A binder to this Bet v I/Major latex protein domain-containing protein from Paniceae faces a site of mixed chemistry. Aliphatic and aromatic side chains from helices and strands lie alongside a proline-rich loop and several acidic residues, so the binder must cover nonpolar surface without leaving polar groups deprived of both water and a partner. The binder here is a nanobody (VHH). All structures and effects on binding described below come from computational prediction, not laboratory measurement.

The target sequence is: MKGSKSHEVEADGVPASELWDDIYAGLGFVQLFHKLLPQVLRKVDVVRGDGGVGTVLQVTLVPPGNPAGPEMTYQEEFVKIDHENRVKETLAIEGDVLKLGFTTYVTRLEIIEKGPSSSAIRSALEYEFDDGHPEIEDAASTAPLDAAAEKIAQYLKEQKDTQAST

The starting nanobody is: EVQLVESGGGVVQPGRSLRLSCAASGFTFSVASFHWVRQAPGKGLEWIGNIDMLRDTDYNPSLKSLVTISRDDSTNTLYLQMNSLRAEDTAIYYCARYNPGIGAFFLDYWGKGTLVTVSS

Computed backbone of the complex, before any changes:
């Protein structure tokens, strides 16, 4: 079976070009995630690539409150980076979504310009799973992507506010 | 809407056992994975363990001999069994839902917690 889900996060006070050029288009979010997510992010490894299409990342997470505890890992491959439309697609190639029973699991990030200093971040999932287990679809959620988008938008807005006061 | 509600906390004597429950609603429980996490007074969060949809578990090595996580998919309920309780097990105990998606926010919904006090 095939399915899709999407959600938009508003990024008021943040131009679309900053979200795309500085954060989402390449590997800019890697350094930022270490800054914003220190409780759960152990590391991000570039398994291969330079941030363009074909780049493979391995993300290592730990449960909050157990930095020496068990690691949860996933890998994703960048399969589309469209600078004109500000769209990035990543394919899950290892991780719990595949172990759960998704046969494909694609994340699409789109940066939408709403005005010269206003934008939105659309997170979308496109996936396939075995039709014998329709309940699996309920496990597909944009919530992790939406939470990251909110943190990134807030961080960039705060940086601009600090620069304006100097 | 996703809800997780912990219960079964209270005052208990050292050396006793206690079972906590986490009632879940607003999503398909049978395909979800869950974690238990606690916070002692004045301390940071401490991870207890997890359970996936196949009932496979993983535990904090320091707690592994004292705790057991289980689930009942027919009642949408997650359990934490704690044995040989000590004063240092006094904490607020939370259940949290694991989101298997790509991203760093993999515990997306948390209960409000249930307080366990171990004292004589």
């Amino acid at each position: 079976m095939k399915g899709s889900k999407s959600h938009e996060v508003e990024a008021d006070g943040v131009p679309a070009s900053e979200l795309w050029d500085d954060i989402y288009a390449g590997l800019g979010f890697v350094q930022l995630f270490h800054k914003l997510l220190p409780q759960v992010l152990r590391k991000v490894d570039v398994v291969r690539g330079d941030g363009g299409v074909g780049t493979v990342l391995q993300v290592t997470l730990v449960p909050p409150g157990n930095p020496a505890g068990p690691e949860m890992t996933y890998q994703e491959e960048f399969v589309k980076i469209d600078h004109e439309n500000r769209v990035k697609e990543t394919l899950a190639i290892e991780g719990d979504v595949l172990k759960l029973g998704f046969t494909t699991y694609v994340t699409r990030l789109e940066i939408i310009e709403k005005g010269p200093s206003s934008s939105a971040i659309r997170s979308a999932l496109e996936y396939e799973f075995d039709d014998g287990h329709p309940e699996i679809e309920d496990a597909a959620s944009t919530a992790p992507l939406d939470a990251a988008a909110e943190k990134i938008a807030q961080y960039l807005k705060e940086q601009k506010d600090t620069q304006a006061s100097t | 809407e996703v809800q997780l509600v912990e219960s079964g906390g209270g005052v208990v004597q050292p050396g006793r056992s206690l079972r906590l429950s986490c009632a879940a609603s607003g999503f398909t429980f049978s395909v979800a994975s869950f974690h238990w996490v606690r916070q002692a007074p004045g301390k940071g969060l401490e991870w207890i363990g997890n359970i996936d949809m196949l009932r496979d578990t993983d535990y904090n090595p320091s707690l592994k001999s004292l705790v057991t996580i289980s689930r009942d998919d027919s009642t949408n309920t997650l359990y934490l069994q704690m044995n040989s309780l000590r004063a240092e097990d006094t904490a607020i105990y939370y259940c949290a839902r694991y989101n298997p998606g790509i991203g760093a926010f993999f515990l997306d919904y948390w209960g409000k917690g249930t307080l366990v006090t171990v004292s004589s």

Residues are numbered sequentially along each chain, not by an antibody convention. At the start, the binder's CDR3 supplies most of the interface: Y98 and P100 meet target D96, I102 lies against the strands, F105 against the helix bearing target A147, and F106 around target L61 and M72. In CDR1, T28 hydrogen-bonds to target D138, while framework residues rest on the loop around target P64. Each trial alters the working design, the best variant so far, and is compared with it.

The first trial, G103I with A104L in CDR3, registers a fall in predicted affinity. Beforehand, the backbone of G103 hydrogen-bonds to target Y74, and A104 rests against target L37. The variant cannot be placed reliably on the target, so its contacts offer no explanation, and neither substitution is kept.

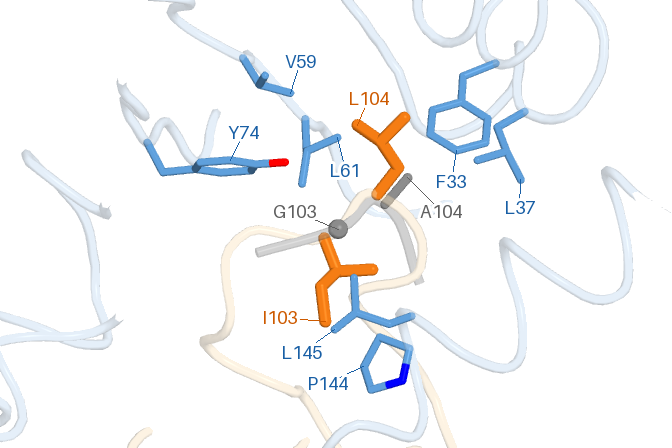
G103I and A104L near target F33, L37 and Y74, with old side chains in gray, new ones in orange and target residues in blue. Throughout, dashed lines are the polar contacts of just the one model drawn; the text goes by what most predictions agree on, which may be fewer bonds.

Pairing A32F in CDR1 with L54R in CDR2 gives a complex predicted to be far tighter than the working design's. A32 has no stable partner, whereas F32 lies against target D138 and A139. Binder P100 also gains contact with target A139, while A104 loses target L37. Position 54 makes no consistent contact before or after, so the added ring is the likelier cause, although the trial does not isolate it. Both substitutions are carried forward.

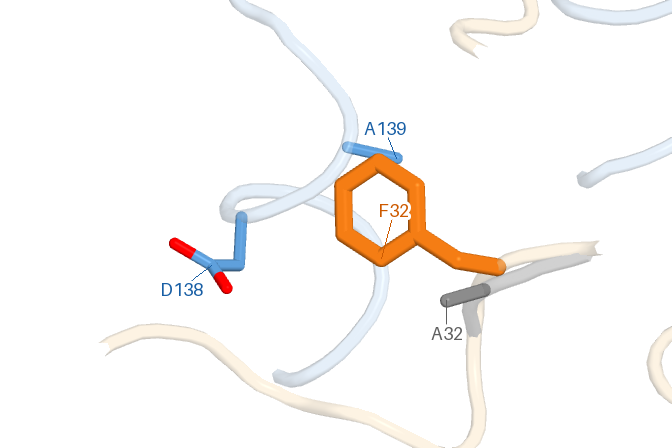
A32F beside target D138 and A139.

With F32N and F106G, modelled binding moves sharply downward, and no dependable arrangement of the complex emerges. The binder gives up one ring against target D138 and A139, and another against target V40, L61, V62, P63 and M72. A small amide and a glycine presumably cannot replace that nonpolar surface. Both phenylalanines stay.

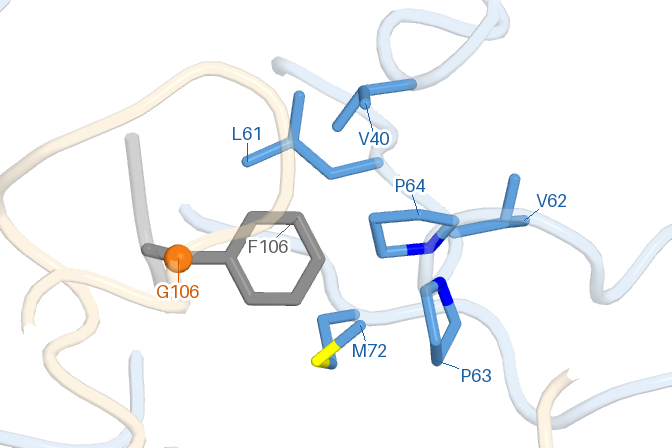
F106G, overlaid on the earlier design's pose, with target V40, L61, V62, P63 and M72.

Once T28R and D58V are in place, the binder is expected to hold the target more loosely. R28 trades threonine's hydrogen bond for a salt bridge with target D138 and also reaches target E135. In CDR2, V58 packs against target P70, which the aspartate only grazes. However, binder H35 loses target P63, and I102 loses target E76. These losses may outweigh the new charge pair, since salt bridges often yield little when exposed to water. The pair is set aside.

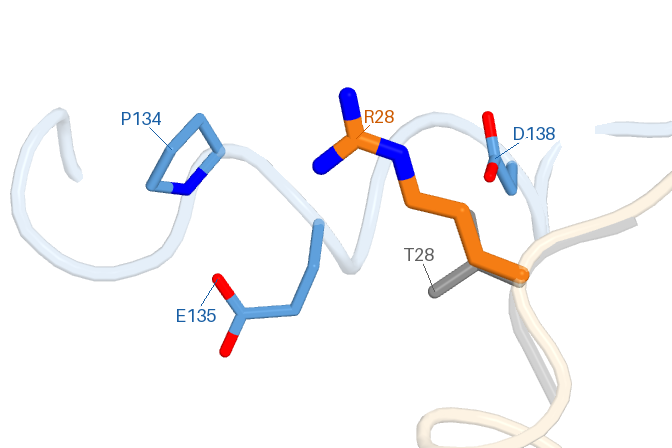
T28R near target P134, E135 and D138.

The complex bearing T28Y and Y109V is predicted to be about as tight as that of the working design. Y28 lies against target E135 and D138, with a backbone hydrogen bond to the latter, while V109 in CDR3 gives up a marginal contact with target A143. Binder P100 gains a backbone hydrogen bond with target V97, and I102 reaches target Y105. The added contacts bring no evident benefit, and the working design is unchanged.

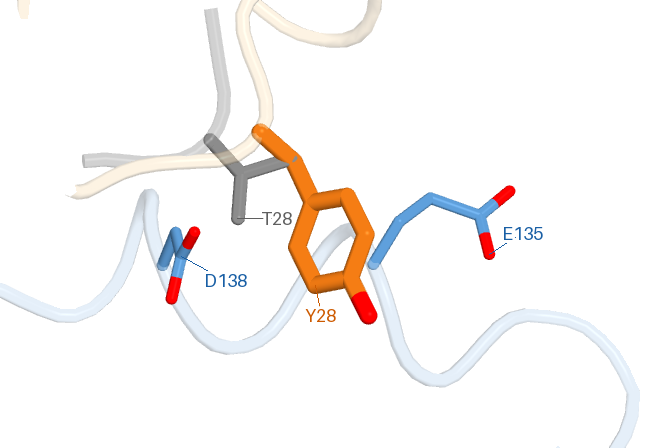
T28Y beside target E135 and D138.

P100Y with G103I appears, in the prediction, to impair binding. Y100 keeps target D96 and A139 but exchanges target V97 for L100. I103 reaches target F33 and L145 and forms a backbone hydrogen bond to target Y74. Both side chains thus find room, yet binder H35 and D108 lose target P63 and A143, respectively. Replacing proline and glycine may alter the loop's preferred shape, and neither change is retained.

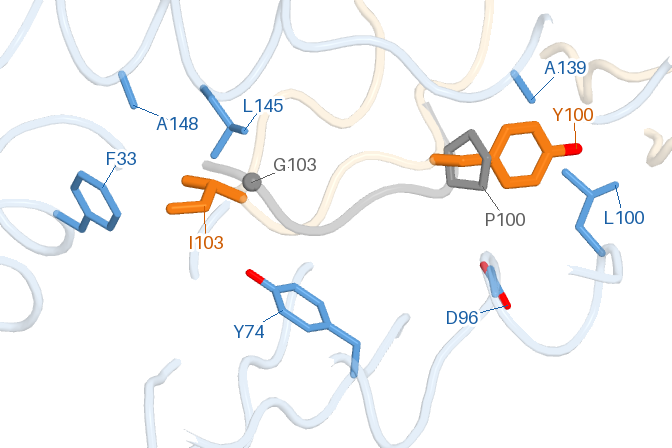
P100Y and G103I among target F33, Y74, D96, L100, A139 and L145.

For P100R with D108M, predicted affinity is steeply down. In the working design, P100 sits against target D96, V97 and A139, and D108 in CDR3 against target A143. Arginine might seem a natural partner for the target's aspartate, but the variant has no trustworthy placement. Loss of the compact proline ring is one possible cause. The pair is dropped.

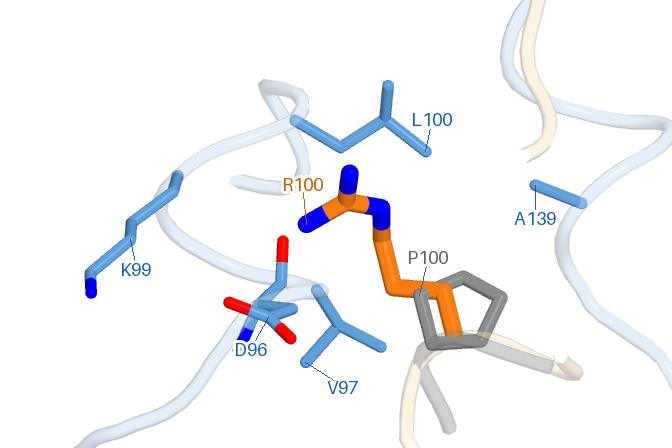
P100R, overlaid on the earlier design's pose, with target D96, V97, K99, L100 and A139.

I102G with F106Y is computed to bind more tightly than the working design. Y106 still lies against target L61 and M72 and, although it loses packing with target V40 and P63, adds a hydrogen bond to the backbone of target V62. G102 surrenders isoleucine's contacts with target Y74, E76 and A92 and merely brushes target P144. Binder W47 gains target P64 and F105 gains target P144, while H35 loses target P63. A ring that also satisfies a backbone polar group plausibly offsets the losses, though the two effects are not separated. Both substitutions enter the working design.

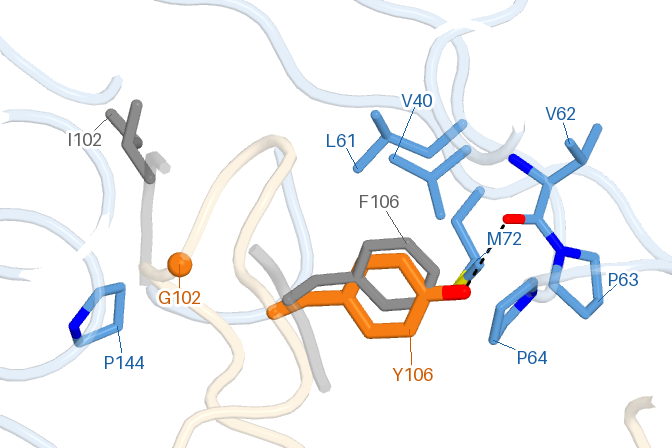
F106Y and I102G with target V40, L61, V62, M72 and P144.

After D58N, G102I and A104Y, modelled binding moves upward. Where A104 only skims the target, Y104 packs among target F29, F33, L41, V59 and L61, a nonpolar cluster suited to an aromatic ring. The restored I102 covers target Y74, E76, A92, Y105 and T107, and N58 rests on target P70 as the aspartate does. Backbone hydrogen bonds form from binder P100 to target V97 and from G103 to target Y74, although P100 no longer packs against V97, nor binder W47 against target P64. Burial at positions 102 and 104 probably explains the gain, but the shares are unknown. All three substitutions are carried forward.

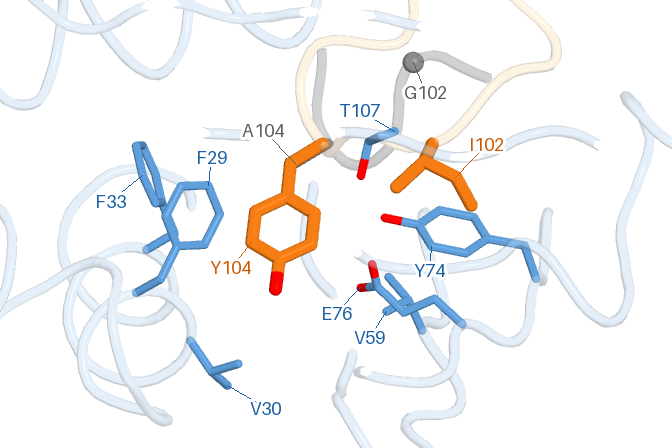
A104Y and G102I among target F29, F33, V59, Y74, E76 and T107.

Once it carries T28H, P100D and Y109M, the binder is expected to bind far more loosely. The original residues hydrogen-bond to target D138, lie against target D96 and A139, and touch target A143, respectively. No reliable complex is obtained, so repulsion between D100 and target D96 is only a plausible contributor. The working design stands.

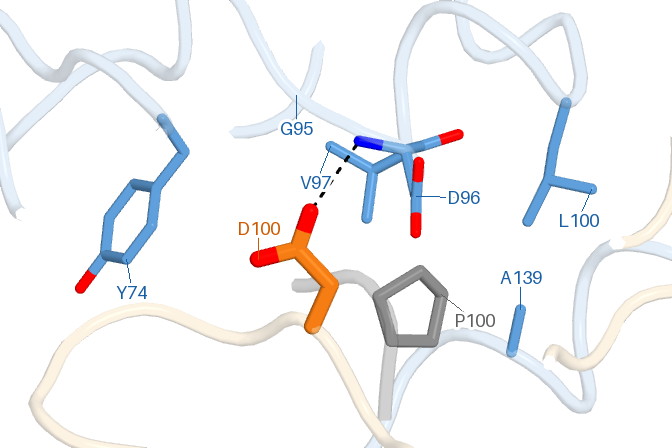
P100D near target D96, V97, L100 and A139.

The complex formed with T28Y and G101E is predicted to be much looser, and its geometry is uncertain. T28 normally hydrogen-bonds to target D138, while G101 in CDR3 lies just within reach of target Y74, V97 and Y105. Because T28Y is tolerated in an earlier pairing, suspicion falls on the glutamate, which would bring bulk and charge into largely nonpolar surroundings. Neither is kept.

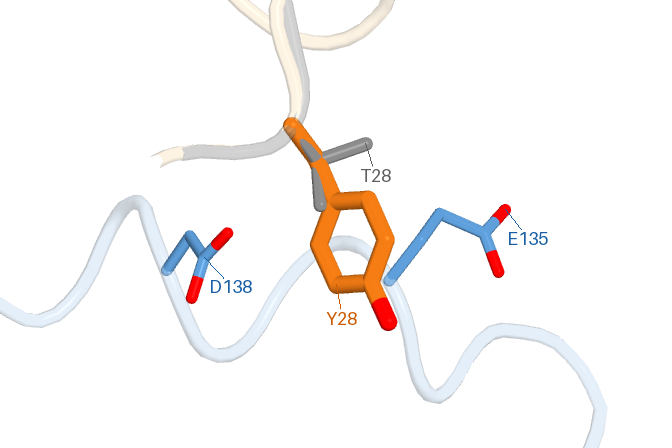
T28Y, overlaid on the earlier design's pose, with target E135 and D138.

Together, G101F, Y104D and Y106P appear to impair computed binding severely, leaving no credible bound structure. Aspartate puts a charge where Y104 meets the target's nonpolar cluster, proline removes the side chain that bonds to target V62, and phenylalanine adds bulk near target Y74 and V97. Any of these could be responsible, and all are discarded.

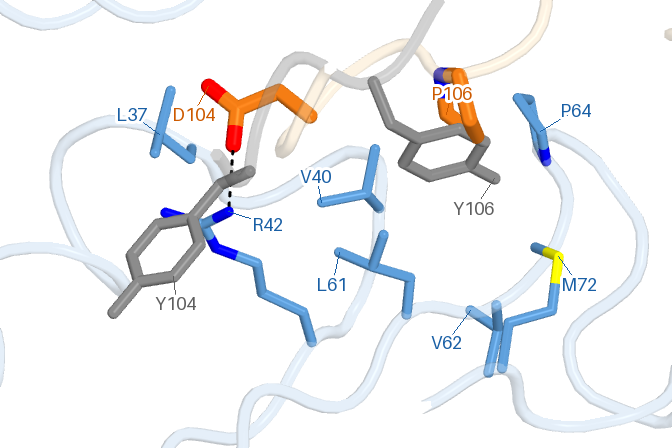
Y104D and Y106P with target L37, V40, L61, V62 and M72.

P100V with Y106W registers a large fall in predicted affinity. V100 preserves proline's contacts and adds packing against target V97 and L100. W106 reaches target P63 and P70 but loses target V40 and the hydrogen bond to target V62. Binder I102 also loses target E76 and T107, and Y104 loses target L61. The larger ring may displace its neighbours, though valine could also change the loop. The working design is retained.

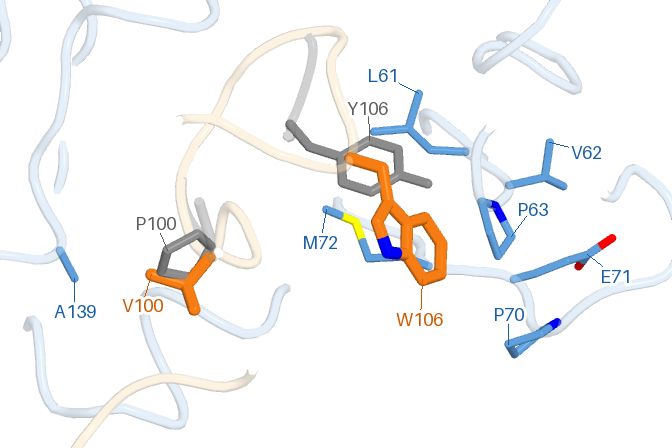
Y106W and P100V with target L61, V62, P63, P70, M72 and A139.

T28Y with Y98M is predicted to bind far more loosely than the working design, and the variant has no well-defined position on the target. Y98 packs against target M72 and D96 and hydrogen-bonds to the aspartate, a bond methionine's side chain cannot donate. Given the earlier tolerance of T28Y, this seems the likelier loss, although threonine's bonding to target D138 may matter more in this background. Both are rejected.

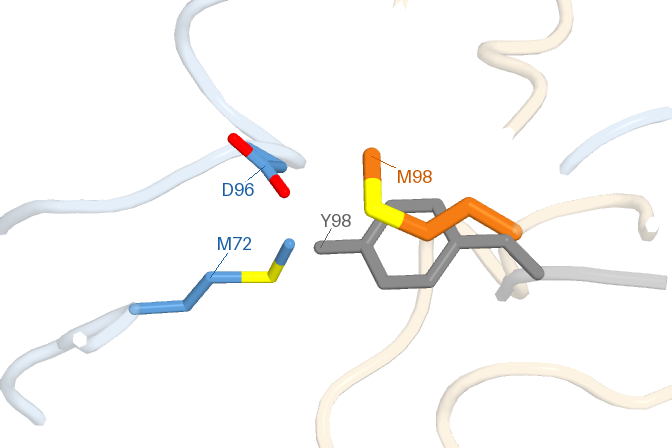
Y98M beside target M72 and D96.

With N99W, G101L and I102Y, modelled binding moves far downward. Beforehand, N99 touches target P144, G101 lies near target V97, and I102 fits against the strands around target Y74 and T107. Enlarging all three may overcrowd this part of CDR3, but there is no dependable structure to confirm it. None is carried forward.

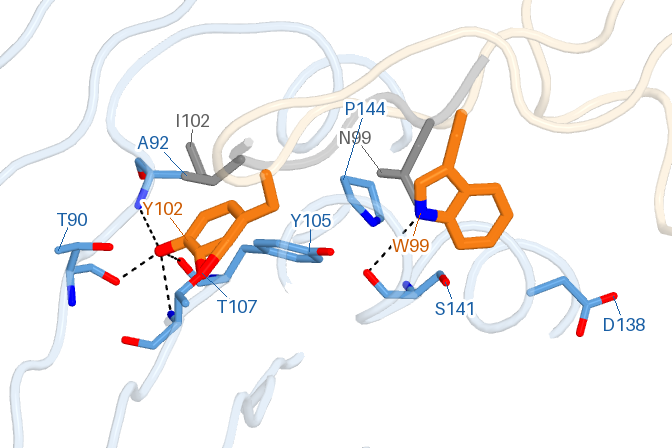
I102Y and N99W with target A92, Y105, T107, S141 and P144.

Once F27K and Y106K are introduced, the binder is expected to hold the target much more weakly. F27 in CDR1 has only a glancing contact with target D138, whereas Y106 engages target V40, L61, V62 and M72. The variant cannot be positioned with confidence. Lysine probably suits that nonpolar patch poorly, and losing F27 might also disturb CDR1. The working design remains as it is.

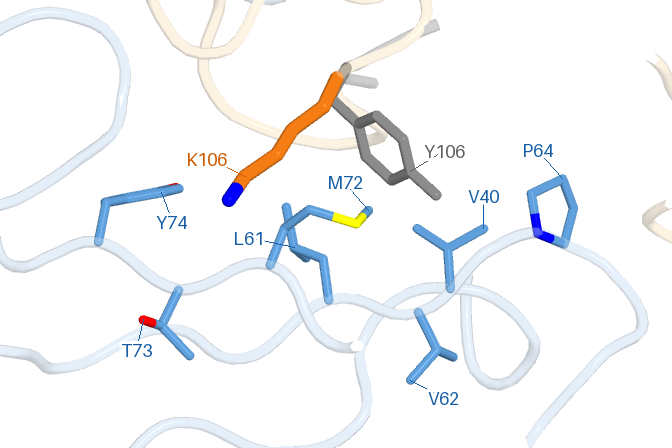
Y106K, overlaid on the earlier design's pose, with target V40, L61, V62 and M72.

The best-ranked variant is therefore that of the ninth trial, which is predicted to bind far better than the start. It carries A32F, L54R, D58N, A104Y and F106Y, with position 102 back at isoleucine.

Its sequence is: EVQLVESGGGVVQPGRSLRLSCAASGFTFSVFSFHWVRQAPGKGLEWIGNIDMRRDTNYNPSLKSLVTISRDDSTNTLYLQMNSLRAEDTAIYYCARYNPGIGYFYLDYWGKGTLVTVSS

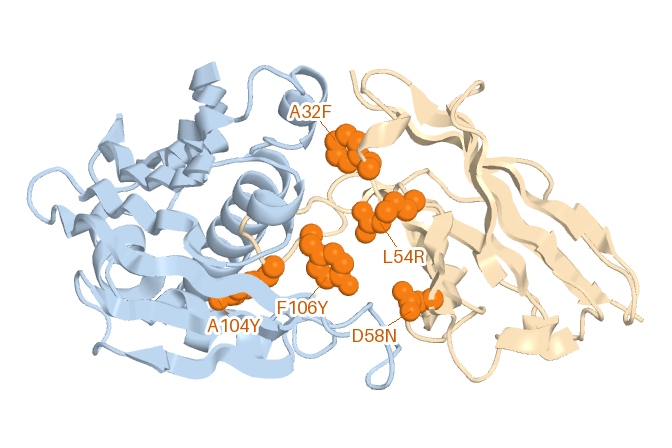
The whole final complex, with the target in pale blue, the binder in pale orange and side chains that differ from the start as orange spheres.

Against this target, the predictions favor a CDR3 that combines nonpolar packing with well-placed hydrogen bonds. On the binder, this means tyrosine at 104 for the cluster around target F29, F33 and V59, phenylalanine at 105 against target L37 and the helix bearing A147, and tyrosine at 106 to cover target L61 and M72 while bonding to the backbone of V62. Tyrosine at 98 similarly partners target D96. Isoleucine at 102 covers the strands, although one improved variant lacks it. Outside CDR3, the favored design places an aromatic ring at 32 against target D138 and A139, a hydrogen-bonding residue at 28, and framework L45 and W47 on the proline-rich loop. Binder R54 and N58 accompany predicted gains without evidence of a contribution of their own.

The predictions also favor keeping binder P100, G101 and G103, since every variant replacing one of them ranks lower. They disfavor variants with charge at 100, 101, 104 or 106, and those with glycine, proline or tryptophan at 106. Because every trial combines substitutions, these preferences are inferences about individual positions. New contacts alone do not ensure better predicted binding, especially when they come at the expense of packing elsewhere.